Engineer: Which surface of the target does the binder cover? The target is a NADAR family protein from Tsukamurella spumae: MRVIDSFRGEHFFLSNFYPVGIRFRGNIFPSAEHAFMSAKTADERRIEAIRTAATPADAQRIGRSVPLVPDWDRIRFDVMAEVITAKFD

The starting design is an antibody Fv: VH: QVQLQESGAEVMKPGASVKISCKATGYTINRYGMEWMKQRPGGGLEYIGEIYPLLDVVYYNEKFKGKATFTADTSSNTAYMQLSSLTSEDSAVYYCARRYYADDYWGQGTTLTVSS VL: DIELTQSPATLSVTPGDSVSLSCRASQSISNSLHWYQQKSHEPPRLLIKYANQLQSGIPSRFSGSGSGTDFTLSINSVETEDFGMYFCGQGSSMPITFGGGTKLEIK

Analyst: It initially covers a helix near the end of the target sequence, the loop leading into it, and the N-terminal stretch. All structures and outcomes here are computed predictions, and none has been measured. Numbering is sequential along each chain, with no antibody scheme. Binder residues carry VH or VL, and unprefixed residues are the target's. The template is the best design so far.

Engineer: How does the starting design respond to VH Y100I, VH Y101N and VL S30K?

Analyst: VH Y100 lies against D78 and hydrogen-bonds to E82, VH Y101 packs and hydrogen-bonds with R25, and VL S30 has no steady partner. The variant ranks far worse, with no reliable placement on the target. Losing the CDR-H3 tyrosines may remove both packing and polar reach, but no single substitution can be blamed.

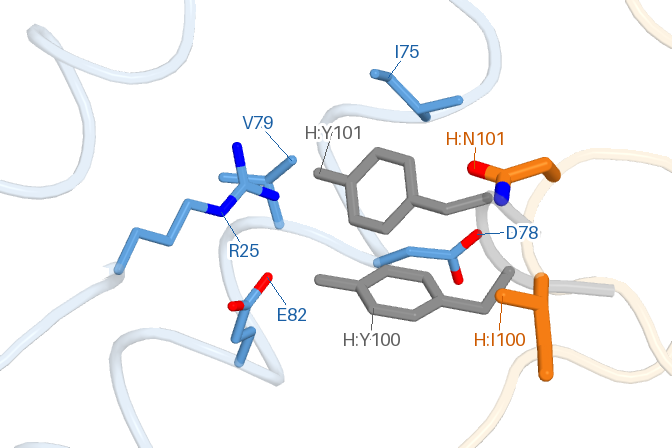
VH Y100I and VH Y101N near R25, I75, D78, V79 and E82, with old side chains gray, new ones orange and target residues blue. In every panel, a dashed line is a polar contact in that particular model; the text counts only contacts that most of the models share.

Engineer: What about VH R99Y, VH Y101H and VL S32N?

Analyst: VH R99 sits near the similarly charged R74, VH Y101 engages R25, and VL S32 hydrogen-bonds to D71. This combination also ranks far worse, and its pose is uncertain. Any relief of repulsion at R74 is apparently outweighed by other effects.

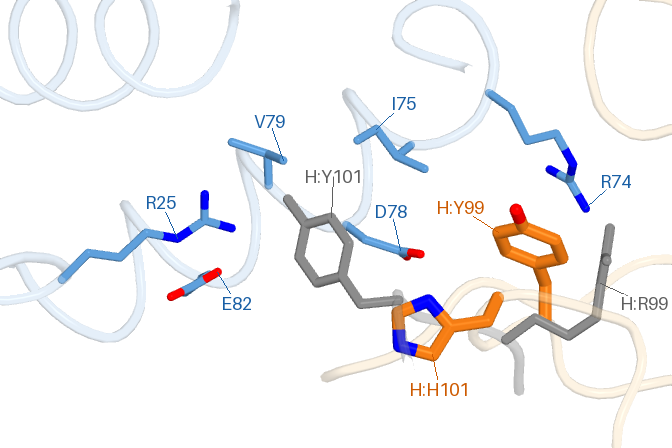
VH R99Y and VH Y101H beside R25, R74, I75, D78, V79 and E82.

Engineer: And VH Y59K alone?

Analyst: This CDR-H2 tyrosine rests on I4, D5 and F7. With lysine, the design ranks better and becomes the template. VH K59 packs against F77 instead. Elsewhere, VH L55 leaves F13, VL M94 leaves F7, and VH D56 loses its hydrogen bond to the M1 backbone. Removing the ring may let the binder settle toward the helix.

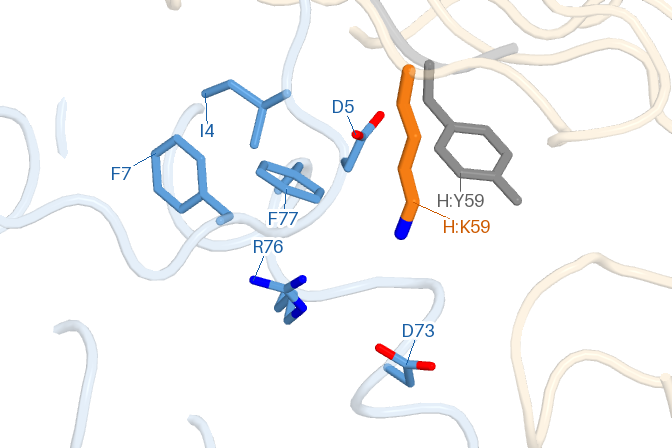
VH Y59K among I4, D5, F7, D73, R76 and F77.

Engineer: What happens with VH E35Q, VH Y101D and VL S32R?

Analyst: In the template, VH E35 grazes R74, VH Y101 packs and hydrogen-bonds with E82, and VL S32 bonds to D71. The result ranks far worse, and no dependable pose emerges. An aspartate near E82 could be repelled, though the other substitutions may contribute.

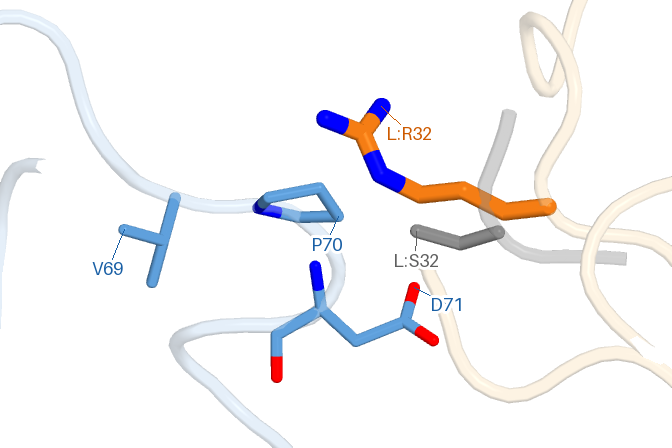
VL S32R near V69, P70 and D71.

Engineer: Suppose the substitutions are VH Y52L, VH L55Y and VL S32L.

Analyst: VH Y52 covers F77 and D78, VH L55 nestles among F12, F77, M80 and A81, and VL S32 bonds to D71. Together they rank far worse, leaving the placement unresolved. Swapping the ring and leucine may spoil the hydrophobic fit, and leucine cannot replace serine's side-chain hydrogen bond.

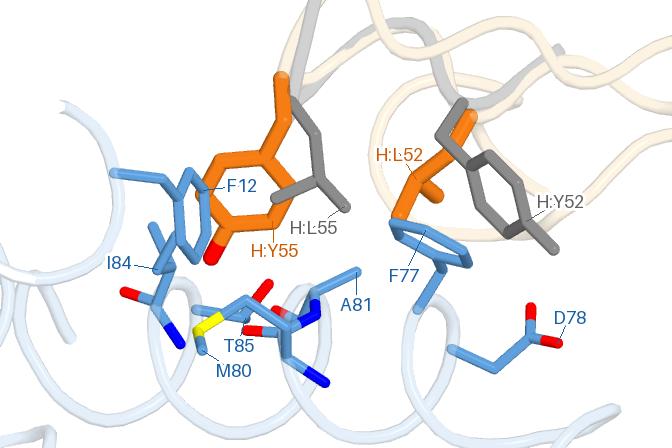
VH L55Y and VH Y52L, laid onto the template's pose, with F12, F77, D78, M80, A81, I84 and T85.

Engineer: How do VH R31M, VH K59I and VL S93F fare?

Analyst: VH R31 packs against T85 and forms a salt bridge with D89, VH K59 touches F77, and VL S93 has no consistent contact. This variant ranks worse. VH M31 only brushes A81 and T85, VH I59 contacts I4, F7 and F77, and VL F93 finds no lasting partner. VH Y52 gains a hydrogen bond to D78, while VL H34 loses its bond to D71. The lost polar contacts may outweigh the added packing.

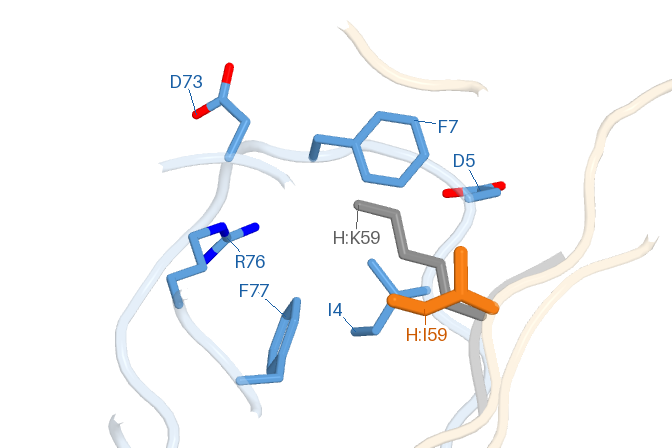
VH K59I with I4, D5, F7, D73, R76 and F77.

Engineer: What does VH L55S do by itself?

Analyst: It replaces the leucine lying against F12, F77, M80 and A81. The design ranks far worse and has no trustworthy pose. A small polar serine probably leaves that hydrophobic patch poorly covered.

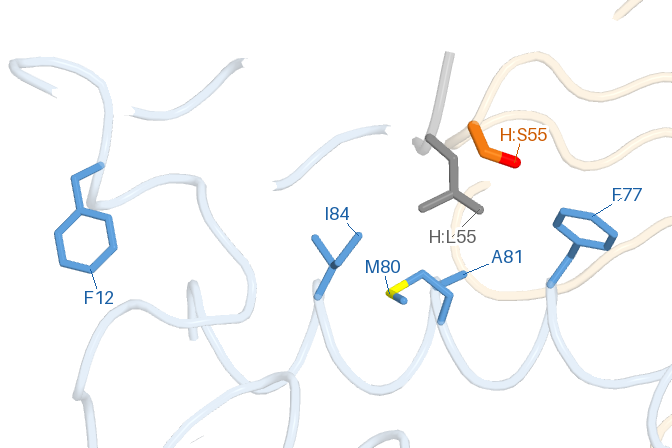
VH L55S facing F12, F77, M80, A81 and I84.

Engineer: And VH D103Y?

Analyst: This CDR-H3 aspartate makes no steady contact with the target. The substitution ranks far worse, without a convincing placement. Contacts do not explain this, though an effect on loop shape is possible.

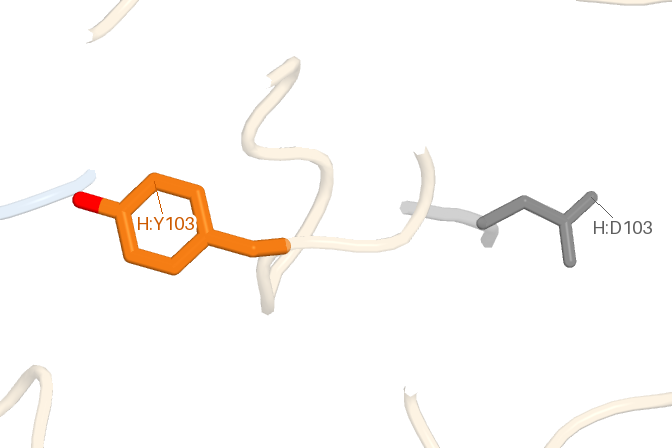
VH D103Y laid onto the template's pose, with no target residue close enough to draw.

Engineer: What about VH G33L in CDR-H1?

Analyst: The glycine hydrogen-bonds to D78 through its backbone. Leucine ranks far worse there, and the pose becomes unreliable. With the backbone so close to the helix, a bulky side chain probably lacks room.

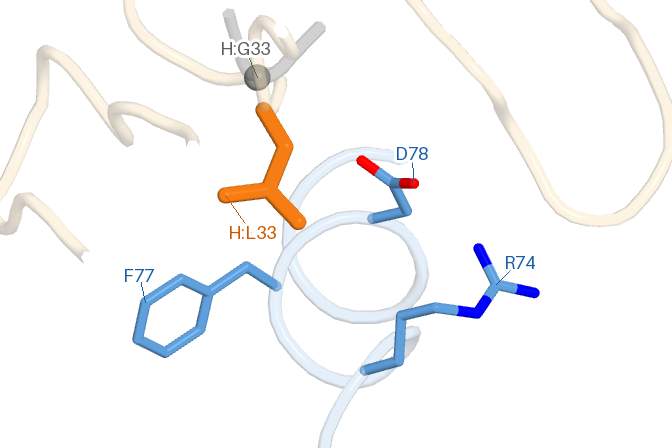
VH G33L next to R74, F77 and D78.

Engineer: How does VH V58L compare?

Analyst: The valine packs against M1 and V3 and pairs its backbone with R2 and I4. The ranking is about level, so the template stays. VH L58 merely skims I4, D5 and S6. VH Y52 gains a hydrogen bond to D78, while VH Y101 leaves E82 and VL M94 leaves D73. This suggests the N-terminal pairing is dispensable.

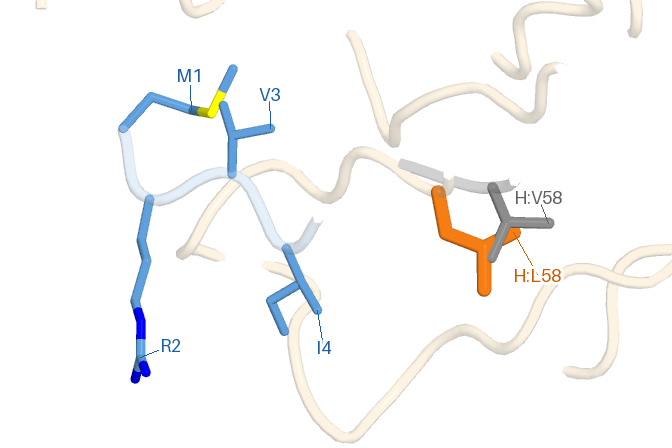
VH V58L alongside M1, R2, V3 and I4.

Engineer: What comes of VH R99K?

Analyst: The arginine makes a backbone hydrogen bond to R74 while bringing their positive charges close. Lysine ranks better, giving a new template. VH K99 remains near that charge, but bonds to the R74 backbone, packs against R74 and D78, and forms a salt bridge with D78. VH E35 now pairs with R74, and VH Y101 gains a backbone bond to R74 and packing on I75. The hydrogen bonds from VH G33 to D78 and VH Y100 to R25 disappear, as does the close approach of VH E50 to the equally negative D78. The smaller amine probably fits this crowded, charged spot more easily.

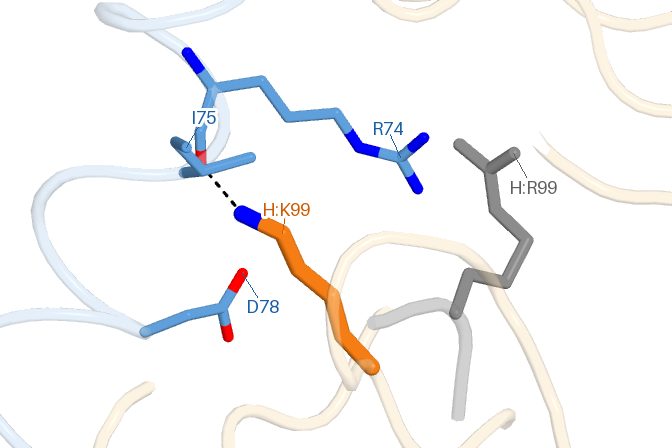
VH R99K with R74, I75 and D78.

Engineer: What if VH Y101D is the only substitution?

Analyst: The tyrosine now hydrogen-bonds to R25 and E82, makes backbone bonds to R74 and D78, and lies against I75 and D78. On its own, aspartate ranks far worse. It keeps only the backbone bond to R74, although VH G33 regains its bond to D78. A short acid probably lacks the ring's reach and packing, and brings negative charge near D78 and E82.

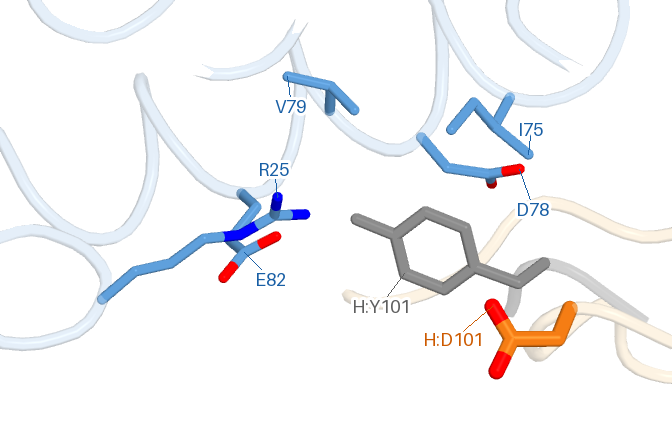
VH Y101D near R25, I75, D78, V79 and E82.

Engineer: And VH K59P?

Analyst: The lysine touches F77 and sits near the positive R76. Proline ranks about the same and is not carried forward. It keeps the F77 contact without the charge, and VL M94 gains packing on D73. So lysine's earlier advantage probably does not depend on its charge.

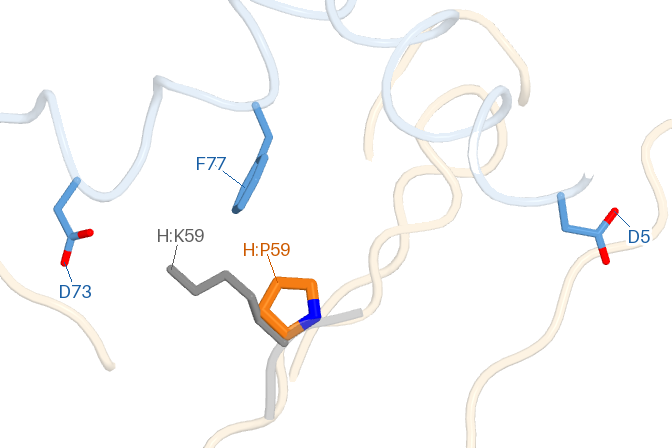
VH K59P with D5, D73 and F77.

Engineer: What is the effect of VL Y50R?

Analyst: This CDR-L2 tyrosine packs and hydrogen-bonds with D71. Arginine ranks worse, despite forming a salt bridge with D71 while VL M94 gains a backbone bond to D73. The charge pair apparently fails to repay the lost ring packing.

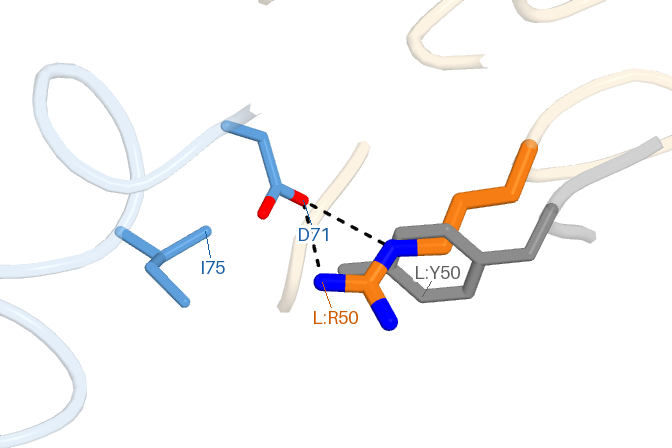
VL Y50R beside D71 and I75.

Engineer: How about VH K59P together with VH D104Y and VL S92K?

Analyst: VH K59 lies on F77 near R76, VH D104 has no regular partner, and VL S92 brushes P70 and D71. The combination ranks better and becomes the template. VH P59 retains F77, VH Y104 hydrogen-bonds to R74, and VL K92 grazes P70 and D73. VL H34 also bonds to R74, VH Y101 reaches V79, and VL M94 gains a backbone bond to D73. VH E35 loses its salt bridge, and VH K99 its packing on R74 and D78. Proline alone changes little, so the gain may involve the new partners for R74, but neither of the other substitutions is isolated.

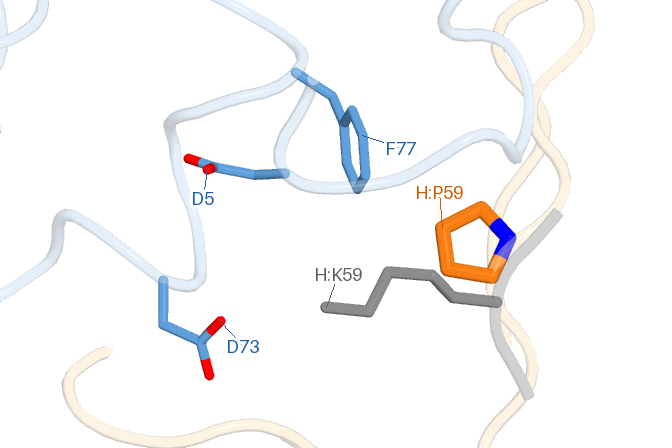
VH K59P shown against D5, D73 and F77.

Engineer: Which design is best overall?

Analyst: That last variant, carrying VH Y59P, VH R99K, VH D104Y and VL S92K relative to the start. It ranks far better than the starting design, with moderate confidence in its predicted interface. Its sequence is: VH: QVQLQESGAEVMKPGASVKISCKATGYTINRYGMEWMKQRPGGGLEYIGEIYPLLDVVPYNEKFKGKATFTADTSSNTAYMQLSSLTSEDSAVYYCARKYYADYYWGQGTTLTVSS VL: DIELTQSPATLSVTPGDSVSLSCRASQSISNSLHWYQQKSHEPPRLLIKYANQLQSGIPSRFSGSGSGTDFTLSINSVETEDFGMYFCGQGKSMPITFGGGTKLEIK

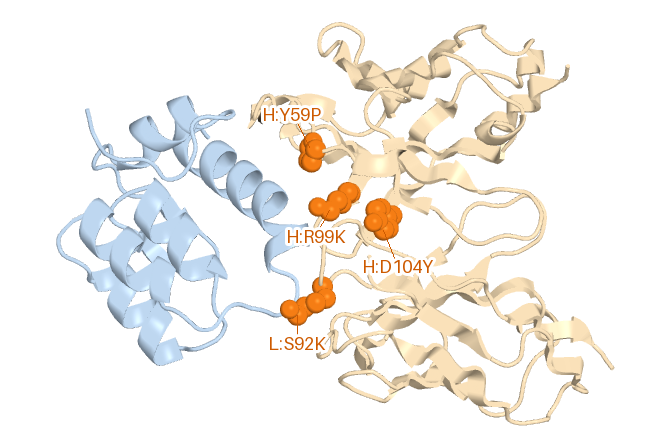
The whole final complex, with the target pale blue, the binder pale orange and side chains that differ from the start as orange spheres.

Engineer: What does this target want from a binder?

Analyst: The predictions favor gripping the helix from D73 to T85 over holding the N-terminal stretch. Its hydrophobic face, F77, M80, A81 and I84, takes nonpolar packing from VH Y52, VH L54, VH L55 and VH V57, with lysine or proline at VH 59. Its polar side suits lysine at VH 99 for D78, and tyrosine at VH 101 reaching R25 and E82. In the best design, R74 has hydrogen-bond partners in VH Y104 and VL H34, plus packing from VL M94 and VL I96, while D71 prefers tyrosine to arginine at VL 50. The predictions argue against serine at VH 55, aspartate at VH 101, and bulky replacements for VH G33 or VH D103.